The binder covers a mostly helical face of an acyl carrier protein from an unclassified Streptomyces, where exposed leucines and valines lie among acidic side chains, with loops along the edge.

Target sequence: MTTTDEDLIRRLMDLIKERIAQAAGIDAGNLEDDVLLFPDLAPDLGIDIDAPDVHTDPQVSLDSLDILDMLVAFEESFGVRYRVAGEGAEAVSPGLIATPRRIASFILSTVPPEQVAAGLRARRPG

Starting binder, an 84-residue minibinder: SRQPRRMIDLLYRIERRYGPEFIAVLRRFAAEHPEAGFTEEHIEAVEAGDPADAAALAELPEETLFGVLRFAIPEFLPGLRYLR

In silico complex, binder last:
């Protein structure tokens, strides 16, 4: 089970990095698993830039539309839900989507592994 | 820069995911912000879901499209309530 999850998280991080590269117009091969995706927004969102699993890269800075576009794409591919505002305080914390590793971990924590695997197969390079 | 087409595409994609719930939010925006020029015609274009027929949406000012998304996003993606 953990070995299968480790394979899925690796594949998710690679897909996330390709999506980010596409959205931001940068080279996916240069993206680290722990790179902070939106450093200009991080202070307002309360993200700890000194956390050991957060690395800064001056060439990486997604804006709000980049982030929205990416999150919508993950809903489409994997069926993840980010909780509609309403009755409860069950909003996704911005820290959970701050790096490729954190996004991948979030998806695996909320979507069954078999559904993640199906989404990864449907996203095969053409 | 290339923001109007991205924002129109996002409206369609969110509608495909949330359906009538999203359409209700768009109607609320139109009622609360009549000065924005976002009308029932635009809402019907989003509901129809055909980008090829989206001429009315393409004529909207960028700030109108931004305003619609800023209004709607806290309802569906509350962690992004600070869209800038």
């Amino acid at each position: 089970m953990t070995t299968t999850d480790e394979d899925l998280i690796r594949r998710l991080m690679d897909l996330i990095k390709e999506r980010i590269a596409q959205a931001a117009g940068i080279d996916a091969g240069n993206l680290e698993d722990d790179v902070l995706l939106f450093p200009d927004l991080a202070p307002d969102l309360g993200i700890d830039i000194d956390a050991p699993d957060v690395h800064t890269d001056p060439q990486v800075s997604l804006d709000s539309l980049d982030i929205l576009d990416m999150l919508v794409a993950f809903e489409e591919s994997f069926g993840v839900r980010y909780r509609v505002a309403g009755e409860g305080a069950e909003a996704v914390s911005p820290g959970l989507i701050a790096t490729p590793r954190r996004i991948a971990s979030f998806i695996l924590s909320t979507v069954p592994p078999e559904q993640v695997a199906a989404g990864l197969r449907a996203r095969r390079p053409g | 820069s290339r923001q109007p087409r991205r924002m129109i595409d996002l409206l369609y994609r969110i509608e495909r995911r949330y359906g009538p719930e999203f359409i209700a939010v768009l109607r609320r925006f139109a009622a609360e912000h009549p000065e924005a020029g976002f009308t029932e015609e635009h809402i019907e274009a989003v509901e129809a879901g055909d980008p090829a027929d989206a001429a009315a949406l393409a004529e909207l000012p960028e700030e109108t499209l931004f305003g619609v998304l800023r209004f709607a996003i806290p309802e569906f993606l509350p962690g992004l309530r600070y869209l800038r």

The binder's first helix lies along the target's Leu65, Leu68, Asp69, Val72 and Glu76, and its C-terminal loop runs from the target's Val84 across to Leu45. Every structure and outcome here is a computed prediction, untested by experiment.

The first step puts serine in place of the binder's Arg13, which forms salt bridges with the target's Asp69 and Glu76, touches Val72 and sits near the like-charged Arg19. According to the prediction, this makes the binder worse at holding the target. Serine manages only a hydrogen bond to Glu76, probably a poor exchange for a long, positive side chain that spans both acids.

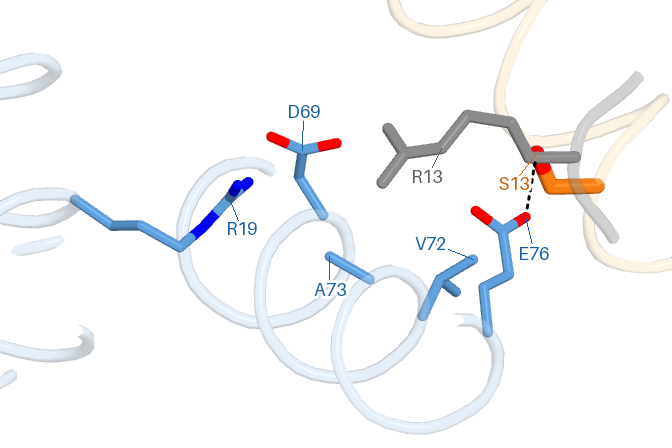
Serine in place of Arg13 near the target's Asp69, Val72 and Glu76, with the old side chain gray, the new one orange and target residues blue. Here and below, any dashes link polar atoms that lie close in one sampled model; only those that persist from model to model count as bonds in the text.

Next comes serine in place of Ala72, in the binder's fifth helix, with no lasting target contact. The variant is predicted to bind better and becomes the best design so far. Serine makes no lasting contact either, and the binder's Leu77 and Leu80 leave the target's Leu68 and Ile67, so the contacts do not explain the gain.

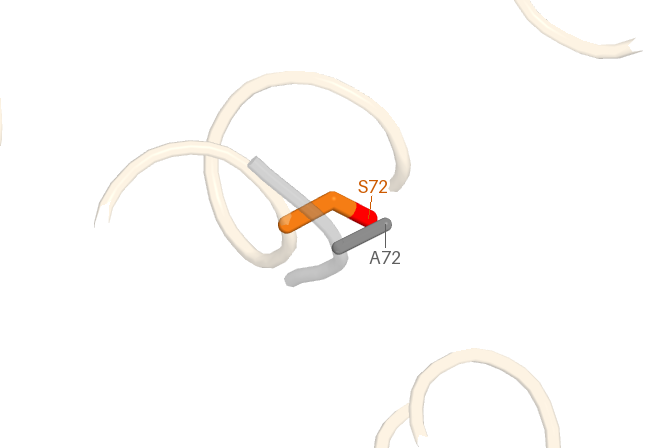
Serine in place of Ala72, with no target residue near enough to draw.

Phenylalanine goes in place of the binder's Leu10, which rests against the target's Leu65, Asp69 and Val72. Once it is in the sequence, predicted affinity is far lower. The ring reaches Leu68 but loses Val72, and the binder's Arg6 loses its salt bridge to Asp69. The extra bulk may disturb how the helix sits.

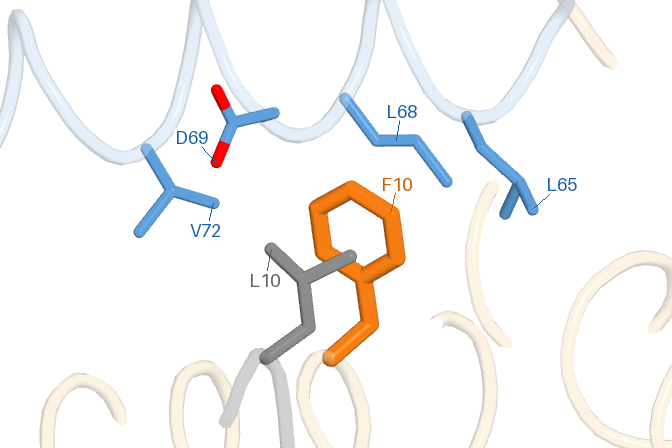
Phenylalanine in place of Leu10, with the target's Leu65, Leu68, Asp69 and Val72.

The next substitution is tyrosine in place of the binder's Arg6, which leans on the target's Leu65 and pairs with Asp66 and Asp69. In the modelled complex, this variant binds less favorably than the best design so far. Tyrosine merely lies against Asp69. The binder's Arg2 finds the target's Asp63, but that apparently does not replace the lost charge pairing.

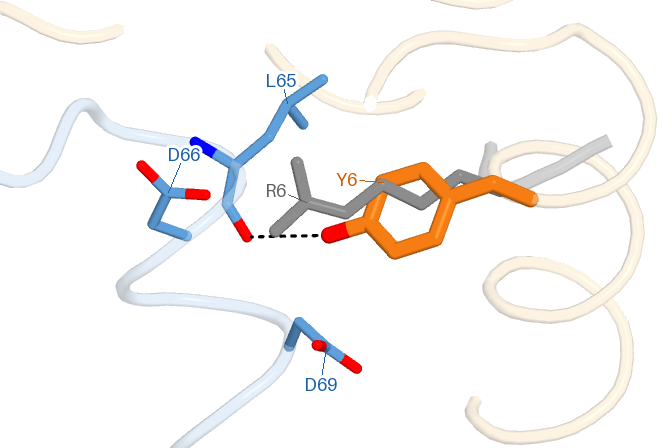
Tyrosine in place of Arg6, with the target's Leu65, Asp66 and Asp69.

In the binder's loop, leucine goes in place of Phe76, which only grazes the target's Tyr82 and Arg83. The computed verdict is beneficial, and the leucine is carried forward with Ser72. It makes a backbone hydrogen bond with the target's Arg83, while the binder's Pro78 meets that same arginine and its Leu80 gains the target's Val92 and Ser93. A smaller side chain may let the loop settle closer.

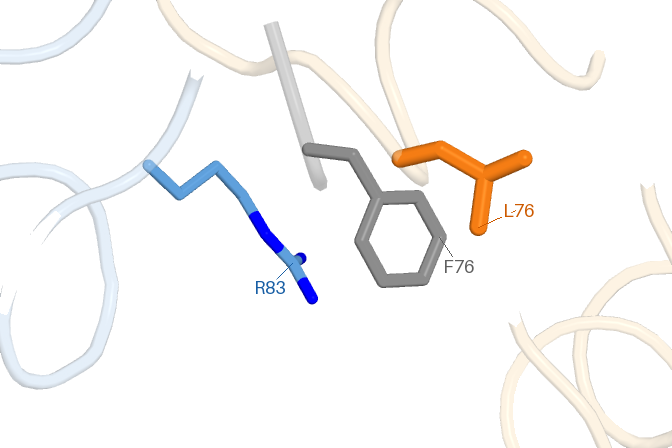
Leucine in place of Phe76, beside the target's Arg83.

Further along the loop, aspartate goes in place of Gly79, which brushes the target's Ala91 through Pro94. With it, the binder is expected to rank far below the best design so far. Aspartate touches Ala91, but the binder's Leu76 loses its hydrogen bond and its Leu80 slips off the target's Ser93. The loop may need glycine's small size or backbone freedom, and a negative charge is probably unwelcome on this acidic target.

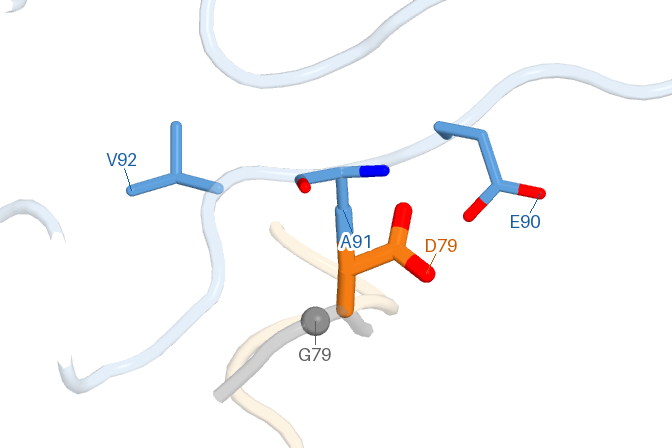
Aspartate in place of Gly79, with the target's Glu90, Ala91 and Val92.

Tyrosine in place of Arg6 returns, now in the binder carrying Leu76. Here the arginine touches the target's Leu65, pairs with Asp66 and Asp69, and hydrogen bonds to the backbone of Ala23. The prediction makes the variant much worse at holding the target. Tyrosine hydrogen bonds to Asp69, but the salt bridges go, and the binder's distant Pro78 and Leu80 also lose contacts. Both tests suggest that this position needs its charge.

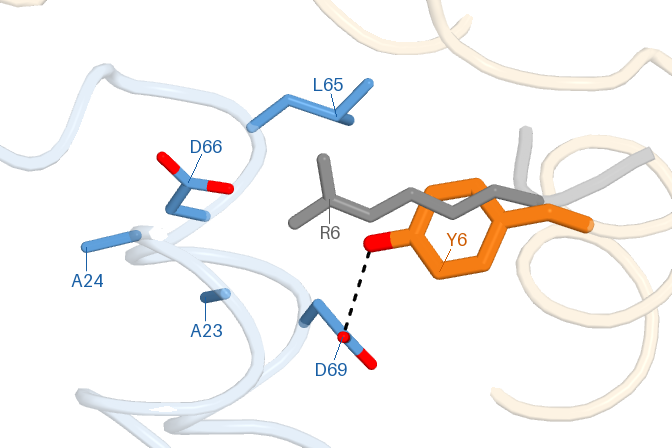
Tyrosine in place of Arg6, with the target's Ala23, Leu65, Asp66 and Asp69.

Isoleucine then goes in place of the binder's Leu77, which lies against the target's Tyr82. The binder is predicted to bind about as well as before, and the best design so far stands. Isoleucine keeps the tyrosine contact, so a similar hydrophobic side chain seems to serve, even though the binder's Leu76 loses its hydrogen bond.

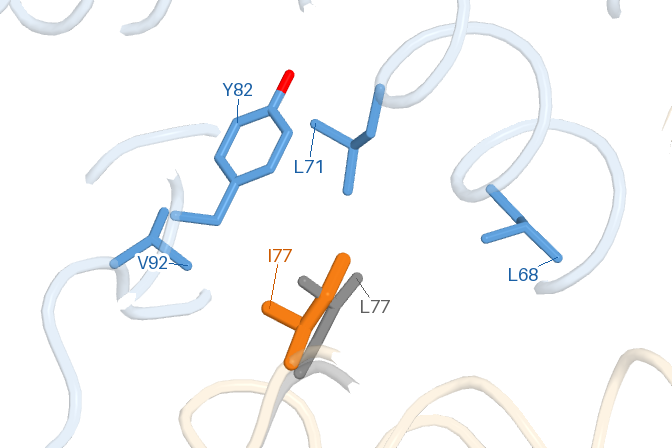
Isoleucine in place of Leu77, with the target's Leu68, Leu71, Tyr82 and Val92.

The following step puts asparagine in place of the binder's Gly79, again in light contact with the target's Ala91 through Pro94. Predicted affinity is lower. Asparagine touches Ala91 and hydrogen bonds to its backbone, yet the binder's Leu80 again leaves the target's Ser93. Since a neutral residue also costs something, charge is probably only part of aspartate's problem.

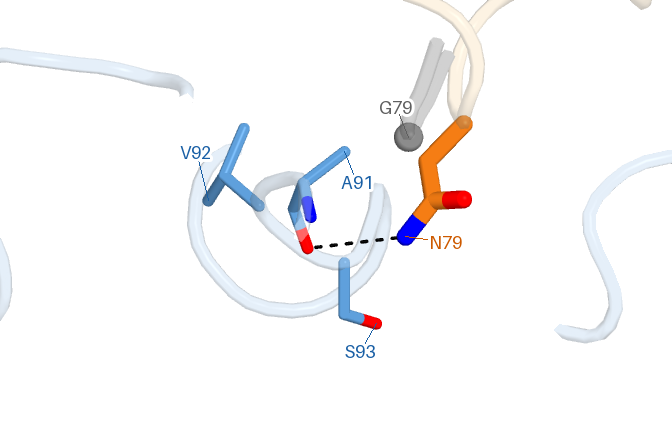
Asparagine in place of Gly79, with the target's Ala91, Val92 and Ser93.

Near the binder's C-terminus, histidine goes in place of Leu83, which nestles against the target's Leu45 and Ile67. The modelled variant binds far less favorably. The binder shifts, and histidine hydrogen bonds to the backbone of the target's Asp44, Leu45 and Gly46 while giving up Ile67. These polar contacts appear not to make up for the lost hydrophobic fit.

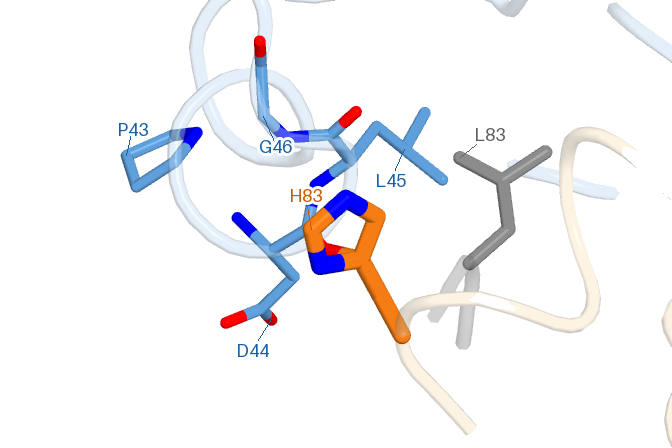
Histidine in place of Leu83 by the target's Asp44, Leu45 and Gly46, with the old binder overlaid on the new pose.

One step combines isoleucine in place of the binder's Leu77, which contacts the target's Tyr82, with aspartate in place of Gly79, which skims the target's Ala91 through Pro94. The computed verdict is strongly detrimental. Isoleucine now only grazes the target's Leu71 and Val92, and aspartate touches Ala91. Their separate results point to aspartate as the main cause.

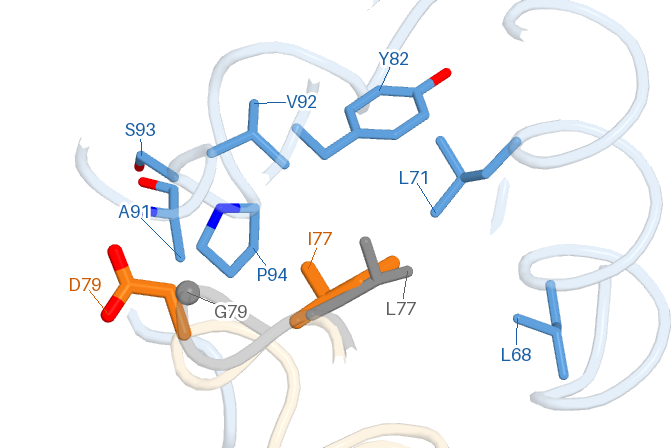
Isoleucine in place of Leu77 and aspartate in place of Gly79, with the target's Leu71, Tyr82, Ala91 and Val92.

Back on the first helix, glutamine goes in place of the binder's Arg13, the partner of the target's Asp69, Val72 and Glu76. With it, the binder is expected to rank far below the best design so far. Glutamine keeps only Val72, although the binder's Arg16 picks up Glu76. Taken with the serine result, this suggests that polarity and length are not enough without positive charge.

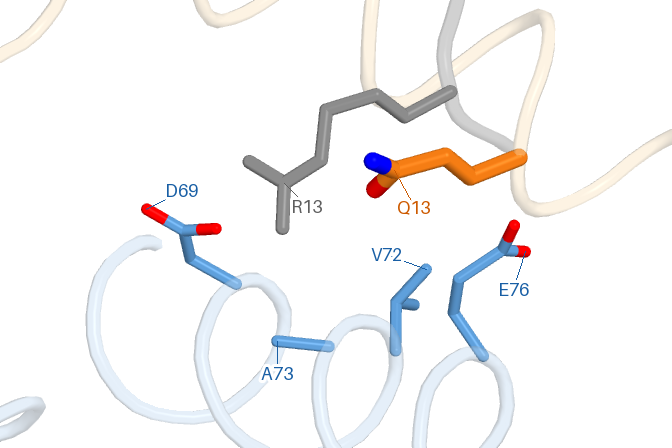
Glutamine in place of Arg13, with the target's Asp69, Val72 and Glu76.

Another pairing puts aspartate in place of the binder's Gly79, beside the target's Ala91 through Pro94, and phenylalanine in place of its Leu83, against the target's Leu45 and Ile67. According to the prediction, the pair makes the binder much worse at holding the target. Aspartate touches Ala91 and Val92, while phenylalanine keeps leucine's partners, adds the target's Phe38 and Leu41, and makes a backbone hydrogen bond with Ser64. Aspartate alone already causes a large predicted loss, so phenylalanine's own effect remains unknown.

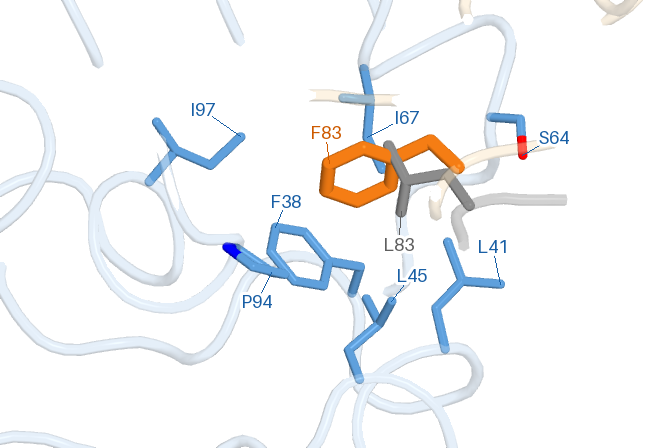
Phenylalanine in place of Leu83, with the target's Phe38, Leu41, Leu45, Ser64 and Ile67.

Lysine goes in place of the binder's Pro78, which rests on the target's Arg83. The variant is predicted to bind far worse. Its placement on the target is too uncertain to read contacts from. Losing proline's rigidity, or setting a positive charge near the arginine, could be responsible.

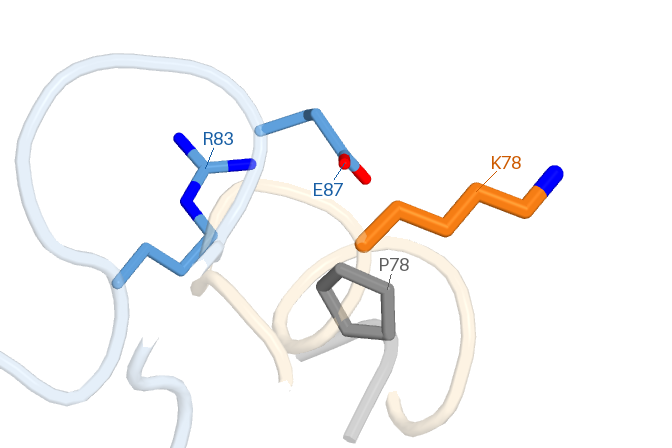
Lysine in place of Pro78 near the target's Arg83 and Glu87, with the variant overlaid on the earlier pose.

Valine in place of Glu21, in the binder's second helix, comes together with methionine in place of its Leu80. The glutamate pairs with the target's Arg83, and the leucine sits among the target's Val92, Ser93, Pro94 and Ile97. With both in the sequence, predicted affinity is lower. Valine cannot form the salt bridge, and methionine trades Val92 and Ser93 for Ile67. Either substitution could account for the loss.

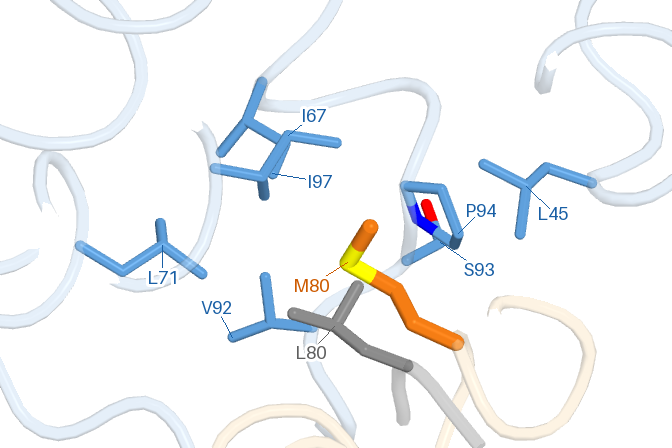
Methionine in place of Leu80, with the target's Ile67, Val92, Ser93, Pro94 and Ile97.

Methionine next goes in place of the binder's Leu77, the neighbor of the target's Tyr82. In the model, this variant binds about as favorably as the best design so far, which is retained. Methionine keeps the tyrosine and also reaches the target's Leu68 and Leu71. As with isoleucine, the position seems tolerant of hydrophobic shapes, and the added contacts bring no clear gain.

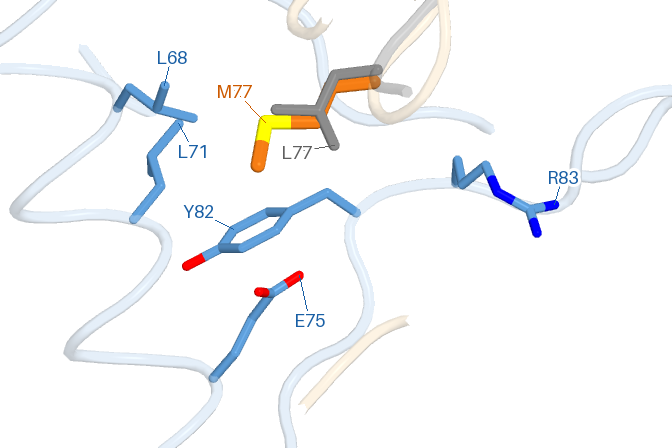
Methionine in place of Leu77, with the target's Leu68, Leu71 and Tyr82.

Asparagine goes in place of the binder's Leu80, in the patch formed by the target's Val92, Ser93, Pro94 and Ile97. The computed verdict is strongly detrimental. Asparagine holds no lasting contact, and the binder's Leu83 also leaves the target's Ile67. A polar amide probably cannot anchor the loop on this largely nonpolar surface.

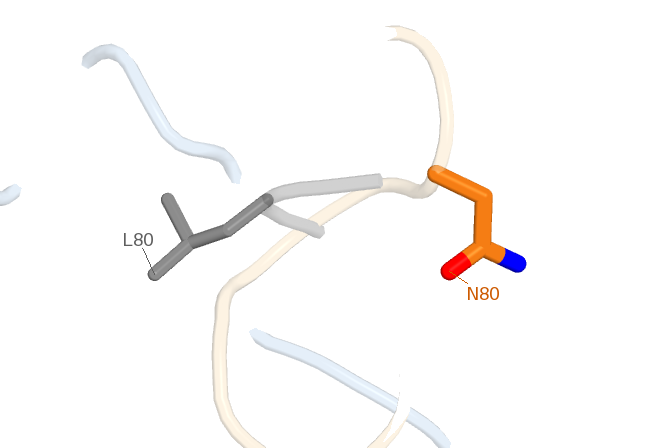
Asparagine in place of Leu80, with the old binder overlaid on the new pose and no target residue near enough to draw.

Arginine goes in place of the binder's Leu83, which contacts the target's Leu45 and Ile67. With it, the binder is expected to rank far below the best design so far. The arginine leaves both partners and lies against the target's Asp44 without forming a salt bridge. Like histidine, it seems too polar for this spot, despite the nearby acid.

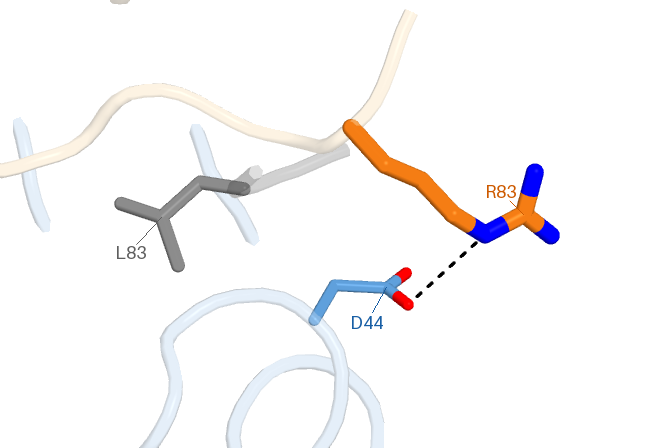
Arginine in place of Leu83 beside the target's Asp44, with the old binder overlaid on the new pose.

Leucine in place of the binder's Met7, which touches the target's Leu65, is paired with tyrosine in place of its Ile73, which touches the target's Leu68. According to the prediction, they make the binder better at holding the target, and both are kept. Leucine retains Leu65. Tyrosine spreads across the target's Leu68, Glu75, Tyr82 and Arg83 and hydrogen bonds to Glu75. The pose shifts, bringing the binder's Ile14 onto the target's Val72 and its Phe66 onto Ser64 and Leu68. A ring with a hydroxyl plausibly suits this mixed surface, but neither substitution is tested alone.

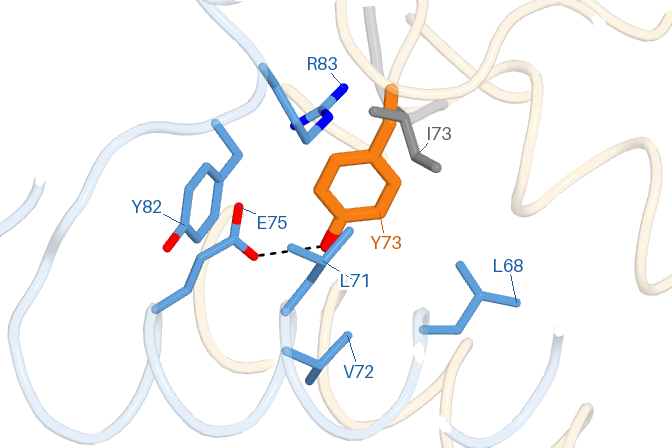
Tyrosine in place of Ile73 with the target's Leu68, Glu75, Tyr82 and Arg83, the old binder overlaid on the new pose.

The best design overall carries Leu7, Ser72, Tyr73 and Leu76. It is predicted to bind far better than the start, with a confidently modelled interface.

Final sequence: SRQPRRLIDLLYRIERRYGPEFIAVLRRFAAEHPEAGFTEEHIEAVEAGDPADAAALAELPEETLFGVLRFSYPELLPGLRYLR

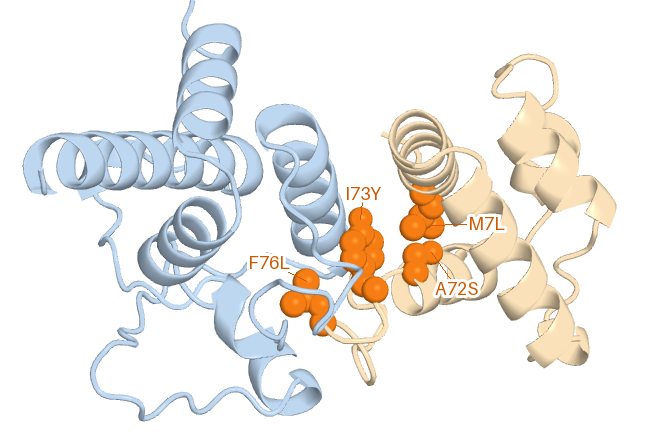
The final complex, with the target pale blue, the binder pale orange and the side chains that differ from the start as orange spheres.

The predictions favor a first helix that combines positive charge with aliphatic side chains. In the final model, the binder's Arg6 pairs with the target's Asp66, and its Arg13 with Asp69 and Glu76. The binder's Leu7, Leu10 and Ile14 cover the target's Leu65, Leu68 and Val72, while its Arg17 and Tyr18, never varied, hold the target's Glu75. Neutral replacements for Arg6 or Arg13, and phenylalanine at binder position 10, are disfavored.

In and just before the binder's loop, the predictions favor serine at 72, leucine at 76, and tyrosine at 73 when paired with Leu7, while 77 accepts leucine, isoleucine or methionine. The loop lies differently in the final model, but its leucines still find hydrophobic partners: Leu76 meets the target's Leu71, Tyr82, Val92 and Ile97, Leu80 meets Leu41 and Leu45, and Leu83 meets Leu41. The modelled results argue for keeping the binder's Pro78 and Gly79 and for avoiding polar or charged side chains at its positions 80 and 83, even where they offer new hydrogen bonds.